User: The target is bacterial ribosomal RNA large subunit methyltransferase H.

Target sequence: MARFSVWTVGRSRTGWANEAVEDYTRRLRRYGGIEEHSVRPERFRGDVEVVRRAEAERLLAAGARAQLVALDERGETLSTEAFARLVDEGRRAGRLAFALGGPYGHGAALRASAWRTVRLSELVLNHEVARVLLYEQLYRAMTLLEGVPYHH

Starting binder sequence: MALEKLKKAEELLKEIESFIEENKDKMSDALLEKAEELLEGLKQLIEVLKEYIKNDGDLEGFLDHIYRFFKSQLKKYKKEFKEEEEEEEEKQ

Backbone model:
């Protein structure tokens, strides 16, 4: 069973991003492994809160729970070292899960259930860039925690 | 060293831009979409790398990964474009 999981809304069709994620997934195997899962997106019919609520419910029901880190623009921006400490703390309590929201962001129920809410960059990033950046930052965190130089 | 590698990533960005601009009228819609996604992805990652360099210092490993990865993707798309051109020439 993998130490880490990433939960997305919808499946990626972006080839470069999927290949990058596959590369990081291979690199993370030595640190307990990582699995990626998706939940079905909700169709927008004019009310953003309906989408946010439905997607939050699907993420929580699918098992994105205890020791959940929500990736959200309203989250705390952490230094690389602080993010590594967060990862270390979270993995000691059990499996660590990361949730990437859909295009409208996370609903209140998911944010209320999250152990931490984190922002990876001060920039507004497209979804696929944010996804790849999460894998990179997790890999970097693990190299720091295990004392392995990232240079290679 | 990080500054030199960042400059190489920016040169690669220009290489992707040139590939698209020079060939967009001959590319399939599918290939053009993939190339434009690649361009947007690298643009955003370069800006993230600039942010991180200001705040965190040594990102040479991350820069190396980004450069090699995007260079490889561009090479794949250039090959795909050549195959599309050859197919069109055979029809004539």
């Amino acid at each position: 069973m993998a130490r880490f999981s990433v939960w997305t809304v919808g499946r990626s069709r972006t080839g470069w991003a999927n290949e990058a994620v596959e590369d990081y997934t291979r690199r993370l195997r030595r640190y307990g492994g990582i699995e990626e899962h998706s939940v079905r997106p909700e169709r927008f019919r004019g009310d953003v809160e309906v989408v946010r609520r439905a997607e939050a419910e699907r993420l929580l029901a699918a098992g994105a729970r205890a020791q959940l880190v929500a990736l959200d623009e309203r989250g705390e921006t952490l230094s690389t070292e602080a993010f590594a400490r967060l990862v270390d703390e979270g993995r000691r309590a059990g499996r660590l899960a990361f949730a990437l929201g859909g295009p409208y962001g996370h609903g209140a129920a998911l944010r209320a259930s999250a152990w931490r809410t984190v922002r990876l960059s001060e920039l507004v990033l497209n979804h696929e860039v944010a996804r790849v950046l999460l894998y990179e930052q997790l890999y970097r965190a693990m190299t720091l925690l295990e004392g392995v130089p990232y240079h290679h | 060293m990080a500054l030199e590698k960042l400059k190489k990533a920016e040169e690669l960005l220009k290489e992707i831009e040139s590939f698209i601009e020079e060939n967009k009228d001959k590319m399939s819609d599918a290939l053009l979409e993939k190339a434009e996604e690649l361009l947007e992805g690298l643009k955003q990652l370069i800006e993230v790398l600039k942010e991180y360099i200001k705040n965190d210092g040594d990102l040479e490993g991350f820069l190396d990964h980004i450069y090699r990865f995007f260079k490889s993707q561009l090479k794949k798309y250039k090959k795909e474009f050549k195959e599309e051109e050859e197919e069109e020439e055979e029809k004539q």

All structures and binding effects discussed here are computed predictions, not measurements.

What does the binder mutation G41V do?

Advisor: Predicted binding is greatly reduced. G41, in binder helix 2, only grazes target W16 and V129. Valine rests against W16, but binder E37 loses its backbone hydrogen bond to that tryptophan and binder L38 loses its contact with it. The branched side chain may disturb the fit around W16. The starting design remains the parent sequence.

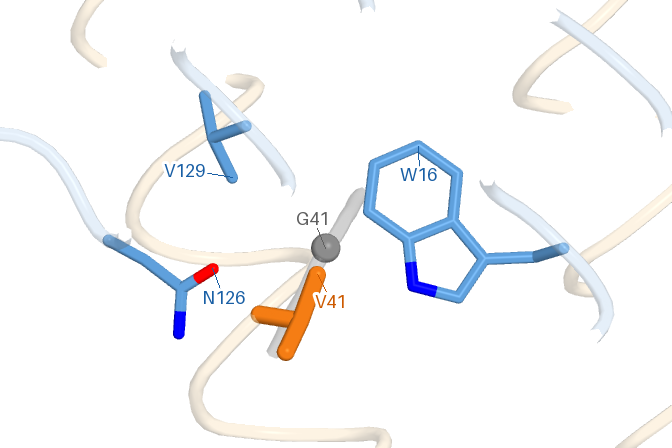
G41V near target W16, N126 and V129, with the old side chain in gray, the new one in orange and target residues in blue. In every panel, a dashed line is a polar contact in that particular model; a bond that most other predictions lack is treated as absent in the text.

User: What about E40A, E47R and D56Y together?

Advisor: This variant is predicted to be severely damaging and is dropped. In the parent sequence, E40 and E47 of helix 2 lightly touch target N126 and L123 respectively, while loop residue D56 hydrogen-bonds to target T80. The variant cannot be placed reliably on the target, so its contacts are unknown and no single mutation can be blamed.

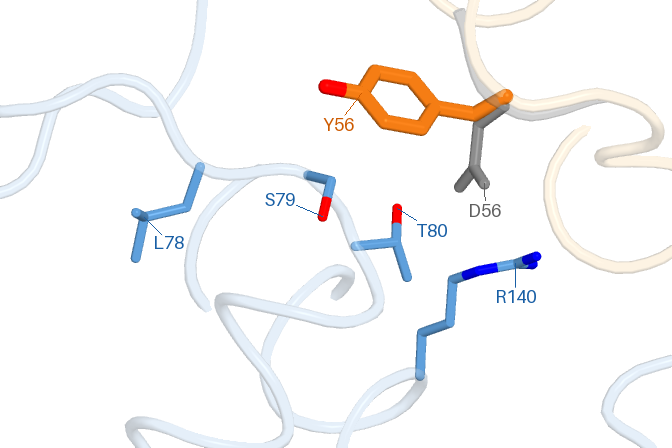
D56Y overlaid on the parent's pose, with target L78, S79, T80 and R140.

User: How does a variant with L45I, E51A and Y52P fare?

Advisor: It is expected to reduce affinity sharply, so the parent sequence stays. In helix 2, isoleucine keeps the leucine's contacts with target W16 and V129. However, alanine gives up E51's hydrogen bonds to target S121 and E122, and proline gives up Y52's hydrogen bond to the target L120 backbone and its contact with Q137. The binder also shifts. Proline may distort the helix, though its effect is not isolated.

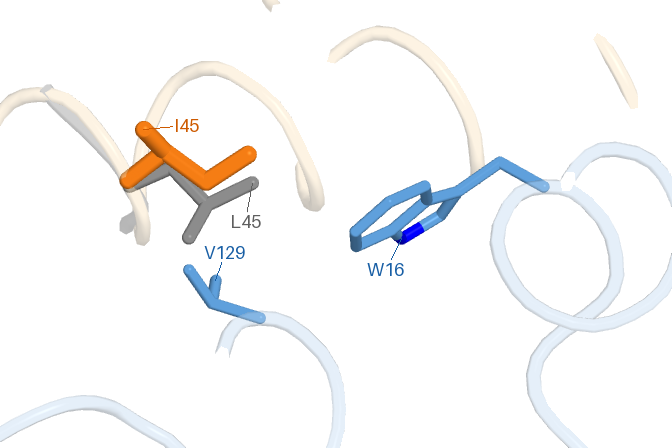
L45I beside target W16 and V129, with the old binder overlaid on the new pose.

User: What happens with G41Y?

Advisor: Predicted binding is reduced, though less than with valine. Tyrosine reaches target T14, W16, N126, E128 and V129, much more surface than glycine does. Yet binder E37 again loses its bond to W16, and binder F62 and H65 lose contact with target L133 and R27. Both replacements suggest that a side chain here costs interactions elsewhere, and glycine stays.

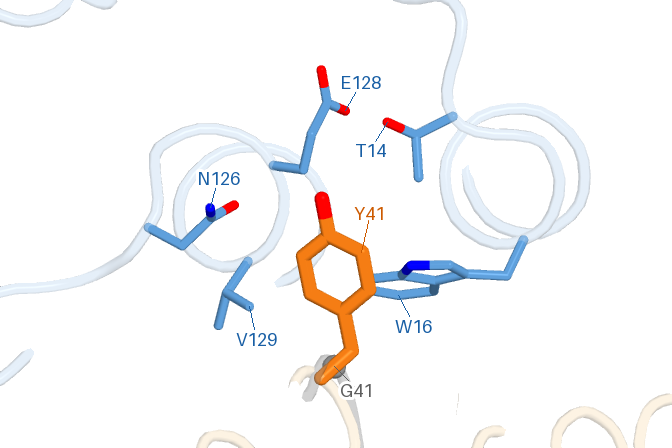
G41Y with target T14, W16, N126, E128 and V129.

User: And L38F with D56Q and D58N?

Advisor: The combination is predicted to be highly damaging and is not kept. In the parent sequence, L38 of helix 2 lies against target W16, while the loop hydrogen-bonds to target T80 through D56 and to R140 through the D58 backbone. No dependable bound arrangement emerges for the variant, so contacts cannot show which mutation matters.

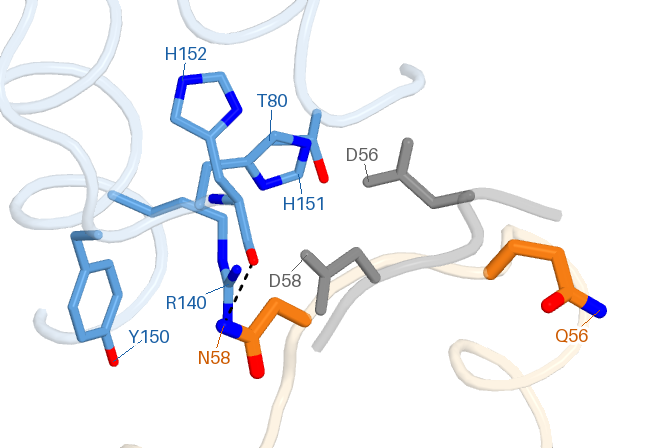
D58N and D56Q with target T80, R140, Y150, H151 and H152.

User: What does G61S do?

Advisor: It is expected to reduce affinity, and glycine is retained. G61, in helix 3, just brushes target Y150. Serine makes no lasting target contact, while binder H65 gains one with target D23. These changes do not explain the loss.

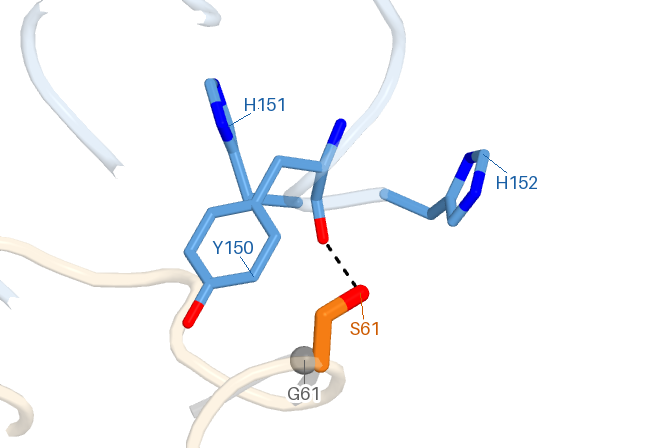
G61S with target Y150, H151 and H152.

User: How about E88G?

Advisor: Predicted binding is improved, and E88G enters the parent sequence. Neither glutamate nor glycine at this helix 3 position holds a contact with the target. Elsewhere, binder R68 no longer sits near the like-charged target R27, and binder Q73 loses contact with target W16. Less repulsion might help, but the contacts offer no direct explanation.

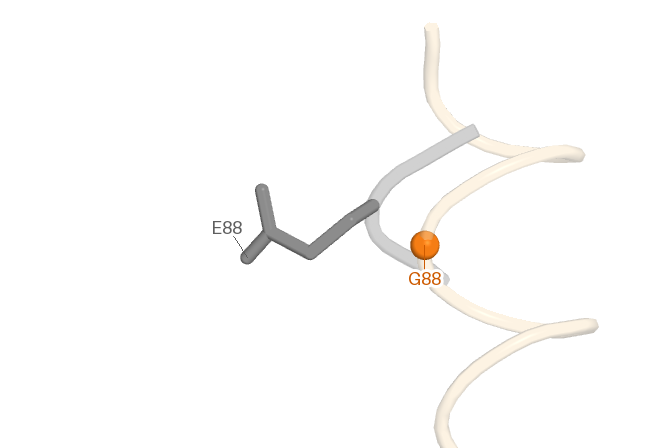
E88G, with no target residue near enough to be drawn.

User: What is the effect of F62M?

Advisor: It is predicted to be advantageous and is carried forward. Phenylalanine in helix 3 lies against target L133 and E136, whereas methionine meets E136 and Y150. A flexible, sulfur-containing side chain can sit well against an aromatic ring, so the Y150 contact may account for the gain in this sequence.

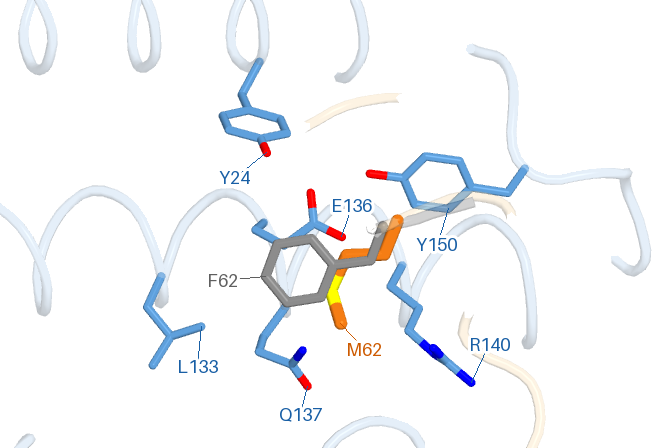
F62M with target Y24, L133, E136, Q137, R140 and Y150.

User: And Y52L?

Advisor: Predicted binding is strongly reduced, so tyrosine stays. From helix 2, Y52 hydrogen-bonds to the target L120 backbone and rests against L133 and Q137. Leucine only skims L133, and binder E51 and H65 also lose interactions with target S121 and R27. The site probably needs tyrosine's reach and its hydroxyl group, neither of which leucine supplies.

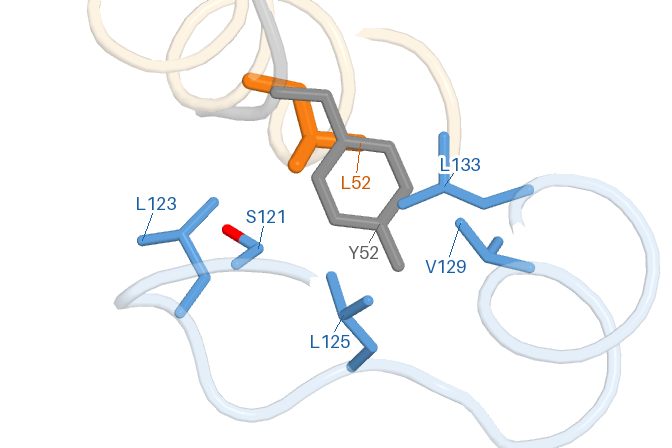
Y52L near target S121, L123, L125, V129 and L133, with the old binder overlaid on the new pose.

User: What comes of combining G61K, F69H and F70Y?

Advisor: These helix 3 mutations are expected to reduce affinity greatly and are discarded. In the parent sequence, G61 grazes target Y150 and H152, F69 covers target W16, E19 and A20, and F70 also meets W16. The variant has no reliable placement. More polar rings may suit W16 poorly, or lysine may not fit, but the effects cannot be separated.

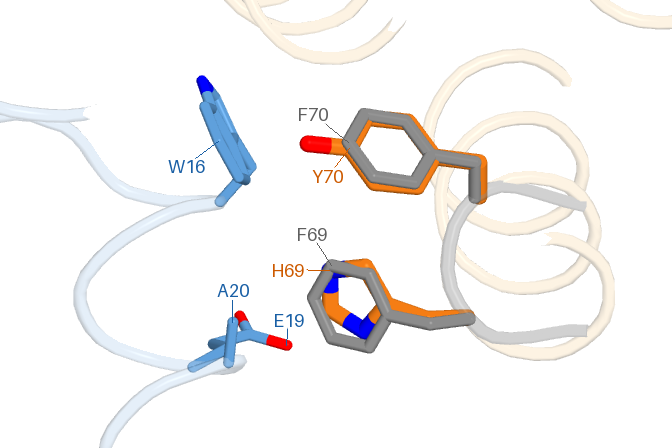
F69H and F70Y overlaid on the parent's pose, with target W16, E19 and A20.

User: What does G57E do?

Advisor: Predicted binding is essentially unchanged, and the parent sequence keeps glycine. This loop position has no stable target contact as glycine. Glutamate lies against target S79 and T80 and hydrogen-bonds to both the backbone and side chain of T80. Meanwhile, binder Y52 loses contact with target L133, which may offset the new bonds.

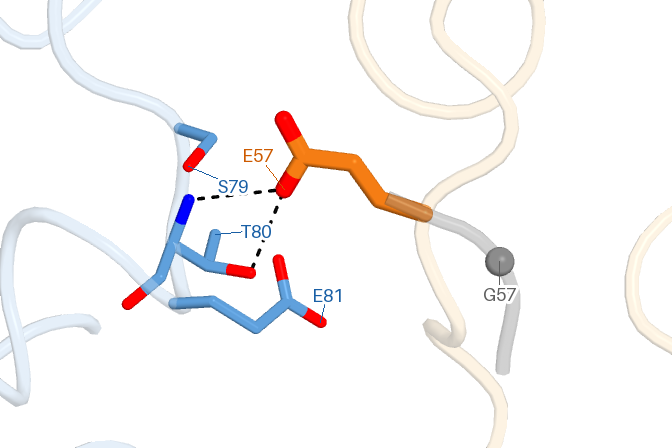
G57E with target S79, T80 and E81.

User: How do V48M, Y52W and F69L fare together?

Advisor: They are predicted to be very damaging, and none is kept. In helix 2, methionine retains V48's contact with target L133 but loses L125. Tryptophan keeps Y52's contacts with target L133 and Q137 but lacks the bond to the L120 backbone. In helix 3, leucine holds target E19 and A20 but loses F69's contact with W16. The missing hydrogen bond echoes Y52L, although any of these losses could contribute.

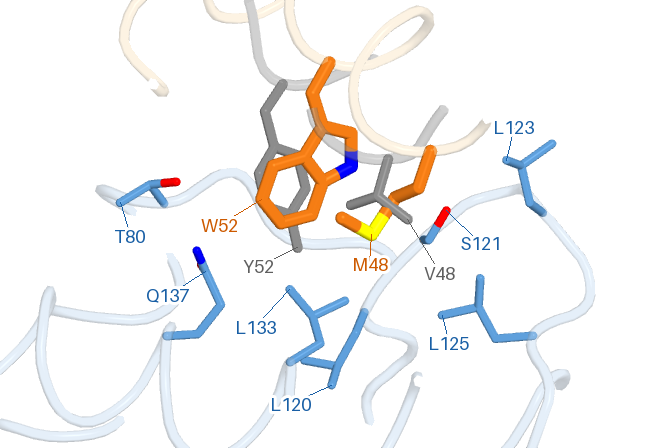
Y52W and V48M with target residues including L120, L125, L133 and Q137.

User: What about I66M?

Advisor: It is expected to reduce affinity substantially, so isoleucine remains. I66, in helix 3, makes only glancing contact with target Y24, while methionine reaches target E136. That exchange does not explain so large a loss. Isoleucine may instead support the binder's own packing.

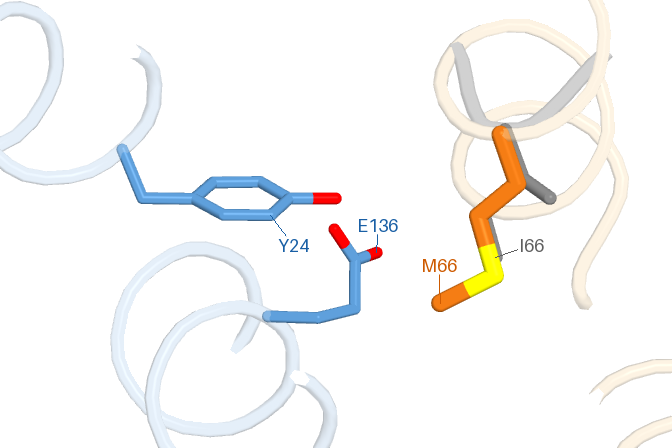
I66M with target Y24 and E136.

User: And D56N, D64E and F69W?

Advisor: Predicted binding is greatly reduced, and the parent sequence stands. In the loop, asparagine trades D56's hydrogen bonds with target T80 for one with S121. In helix 3, glutamate loses D64's contact with target H152, and tryptophan meets target G15, W16 and E19 but loses F69's contact with A20. Binder D58 gains a salt bridge to target R140, while binder V48 loses target L125. The interface appears to rearrange unfavorably, with no single cause identified.

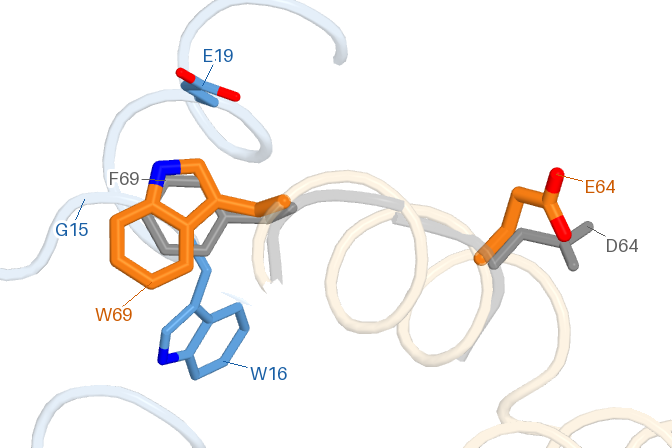
F69W and D64E with target G15, W16 and E19, the old binder overlaid on the new pose.

User: What happens with N23Y, E47Q and H65W?

Advisor: This variant is expected to enhance affinity and becomes the parent sequence. Binder position 23, in helix 1, has no persistent target contact before or after, and position 47, in helix 2, still only brushes target L123. In helix 3, H65 hydrogen-bonds to target D23 and R27 and lies against Y24, R27 and Y150. Tryptophan keeps the D23 bond and the Y24 contact, gives up the others and adds target A20. Its larger ring can cover nonpolar surface while donating a hydrogen bond, a plausible source of the gain, but no variant isolates it.

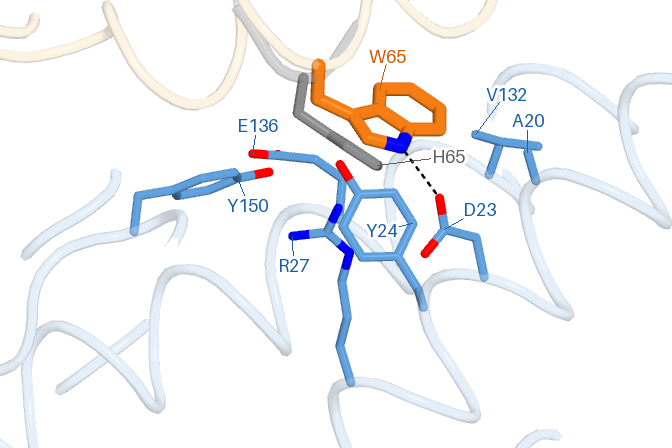
H65W with target residues including A20, D23, Y24, R27 and Y150.

User: What does M62F do in this sequence?

Advisor: The reversal is predicted to be tolerated, with binding about the same, and methionine stays. M62 now contacts only target E136, and phenylalanine adds L133. Binder Y52 also gains a hydrogen bond to target Q137, and binder R68 engages target H152. Methionine's earlier advantage seems to depend on its surroundings, consistent with its Y150 contact being absent here.

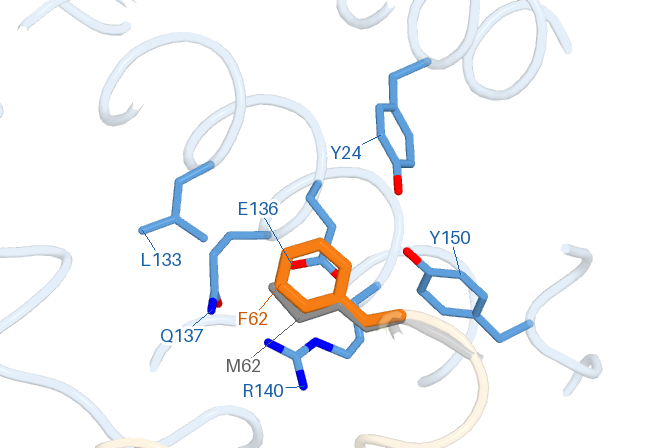
M62F with target Y24, L133, E136, Q137, R140 and Y150.

User: Which design is best overall?

Advisor: It is the one carrying N23Y, E47Q, F62M, H65W and E88G. Its predicted binding is greatly improved over the start, and its interface is modelled with confidence.

Final binder sequence: MALEKLKKAEELLKEIESFIEEYKDKMSDALLEKAEELLEGLKQLIQVLKEYIKNDGDLEGMLDWIYRFFKSQLKKYKKEFKEEEEEGEEKQ

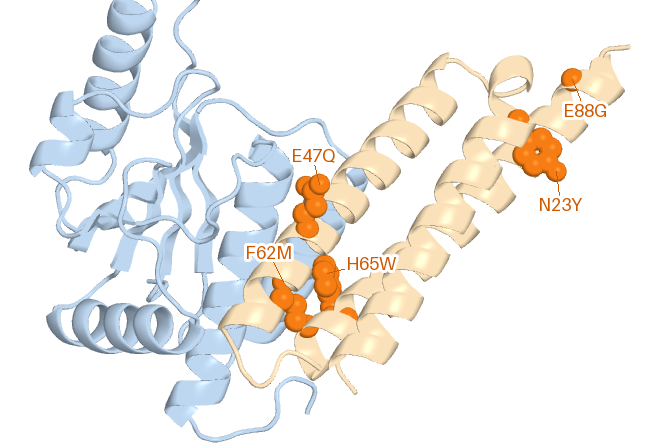
The final complex, with the target in pale blue, the binder in pale orange and side chains that differ from the start as orange spheres.

User: What does this target want from a binder?

Advisor: The predictions favor nonpolar side chains around target W16, supplied by binder L38, L45, F69 and F70, with glycine at 41 apparently leaving room. Binder L45 and V48 extend this surface across target V129, L125 and L133. Tyrosine is favored at 52, where it combines packing with a bond to the target L120 backbone. Position 62 accepts methionine or phenylalanine, and the best design places tryptophan at 65 against target A20, D23 and Y24.

Polar contacts border this surface. Binder Q44 bonds to target N126, binder E51 to target S121 and E122, and binder Q73 and K76 to target E19. Binder D56 holds target T80, while the backbones of binder E37 and D58 bond to target W16 and R140.

The predictions disfavor valine or tyrosine at binder position 41, leucine at 52, serine at 61 and methionine at 66. Replacing binder D56 or F69 also looks risky, though that evidence comes only from combined mutations. They favor preserving the existing fit over adding contacts that displace it.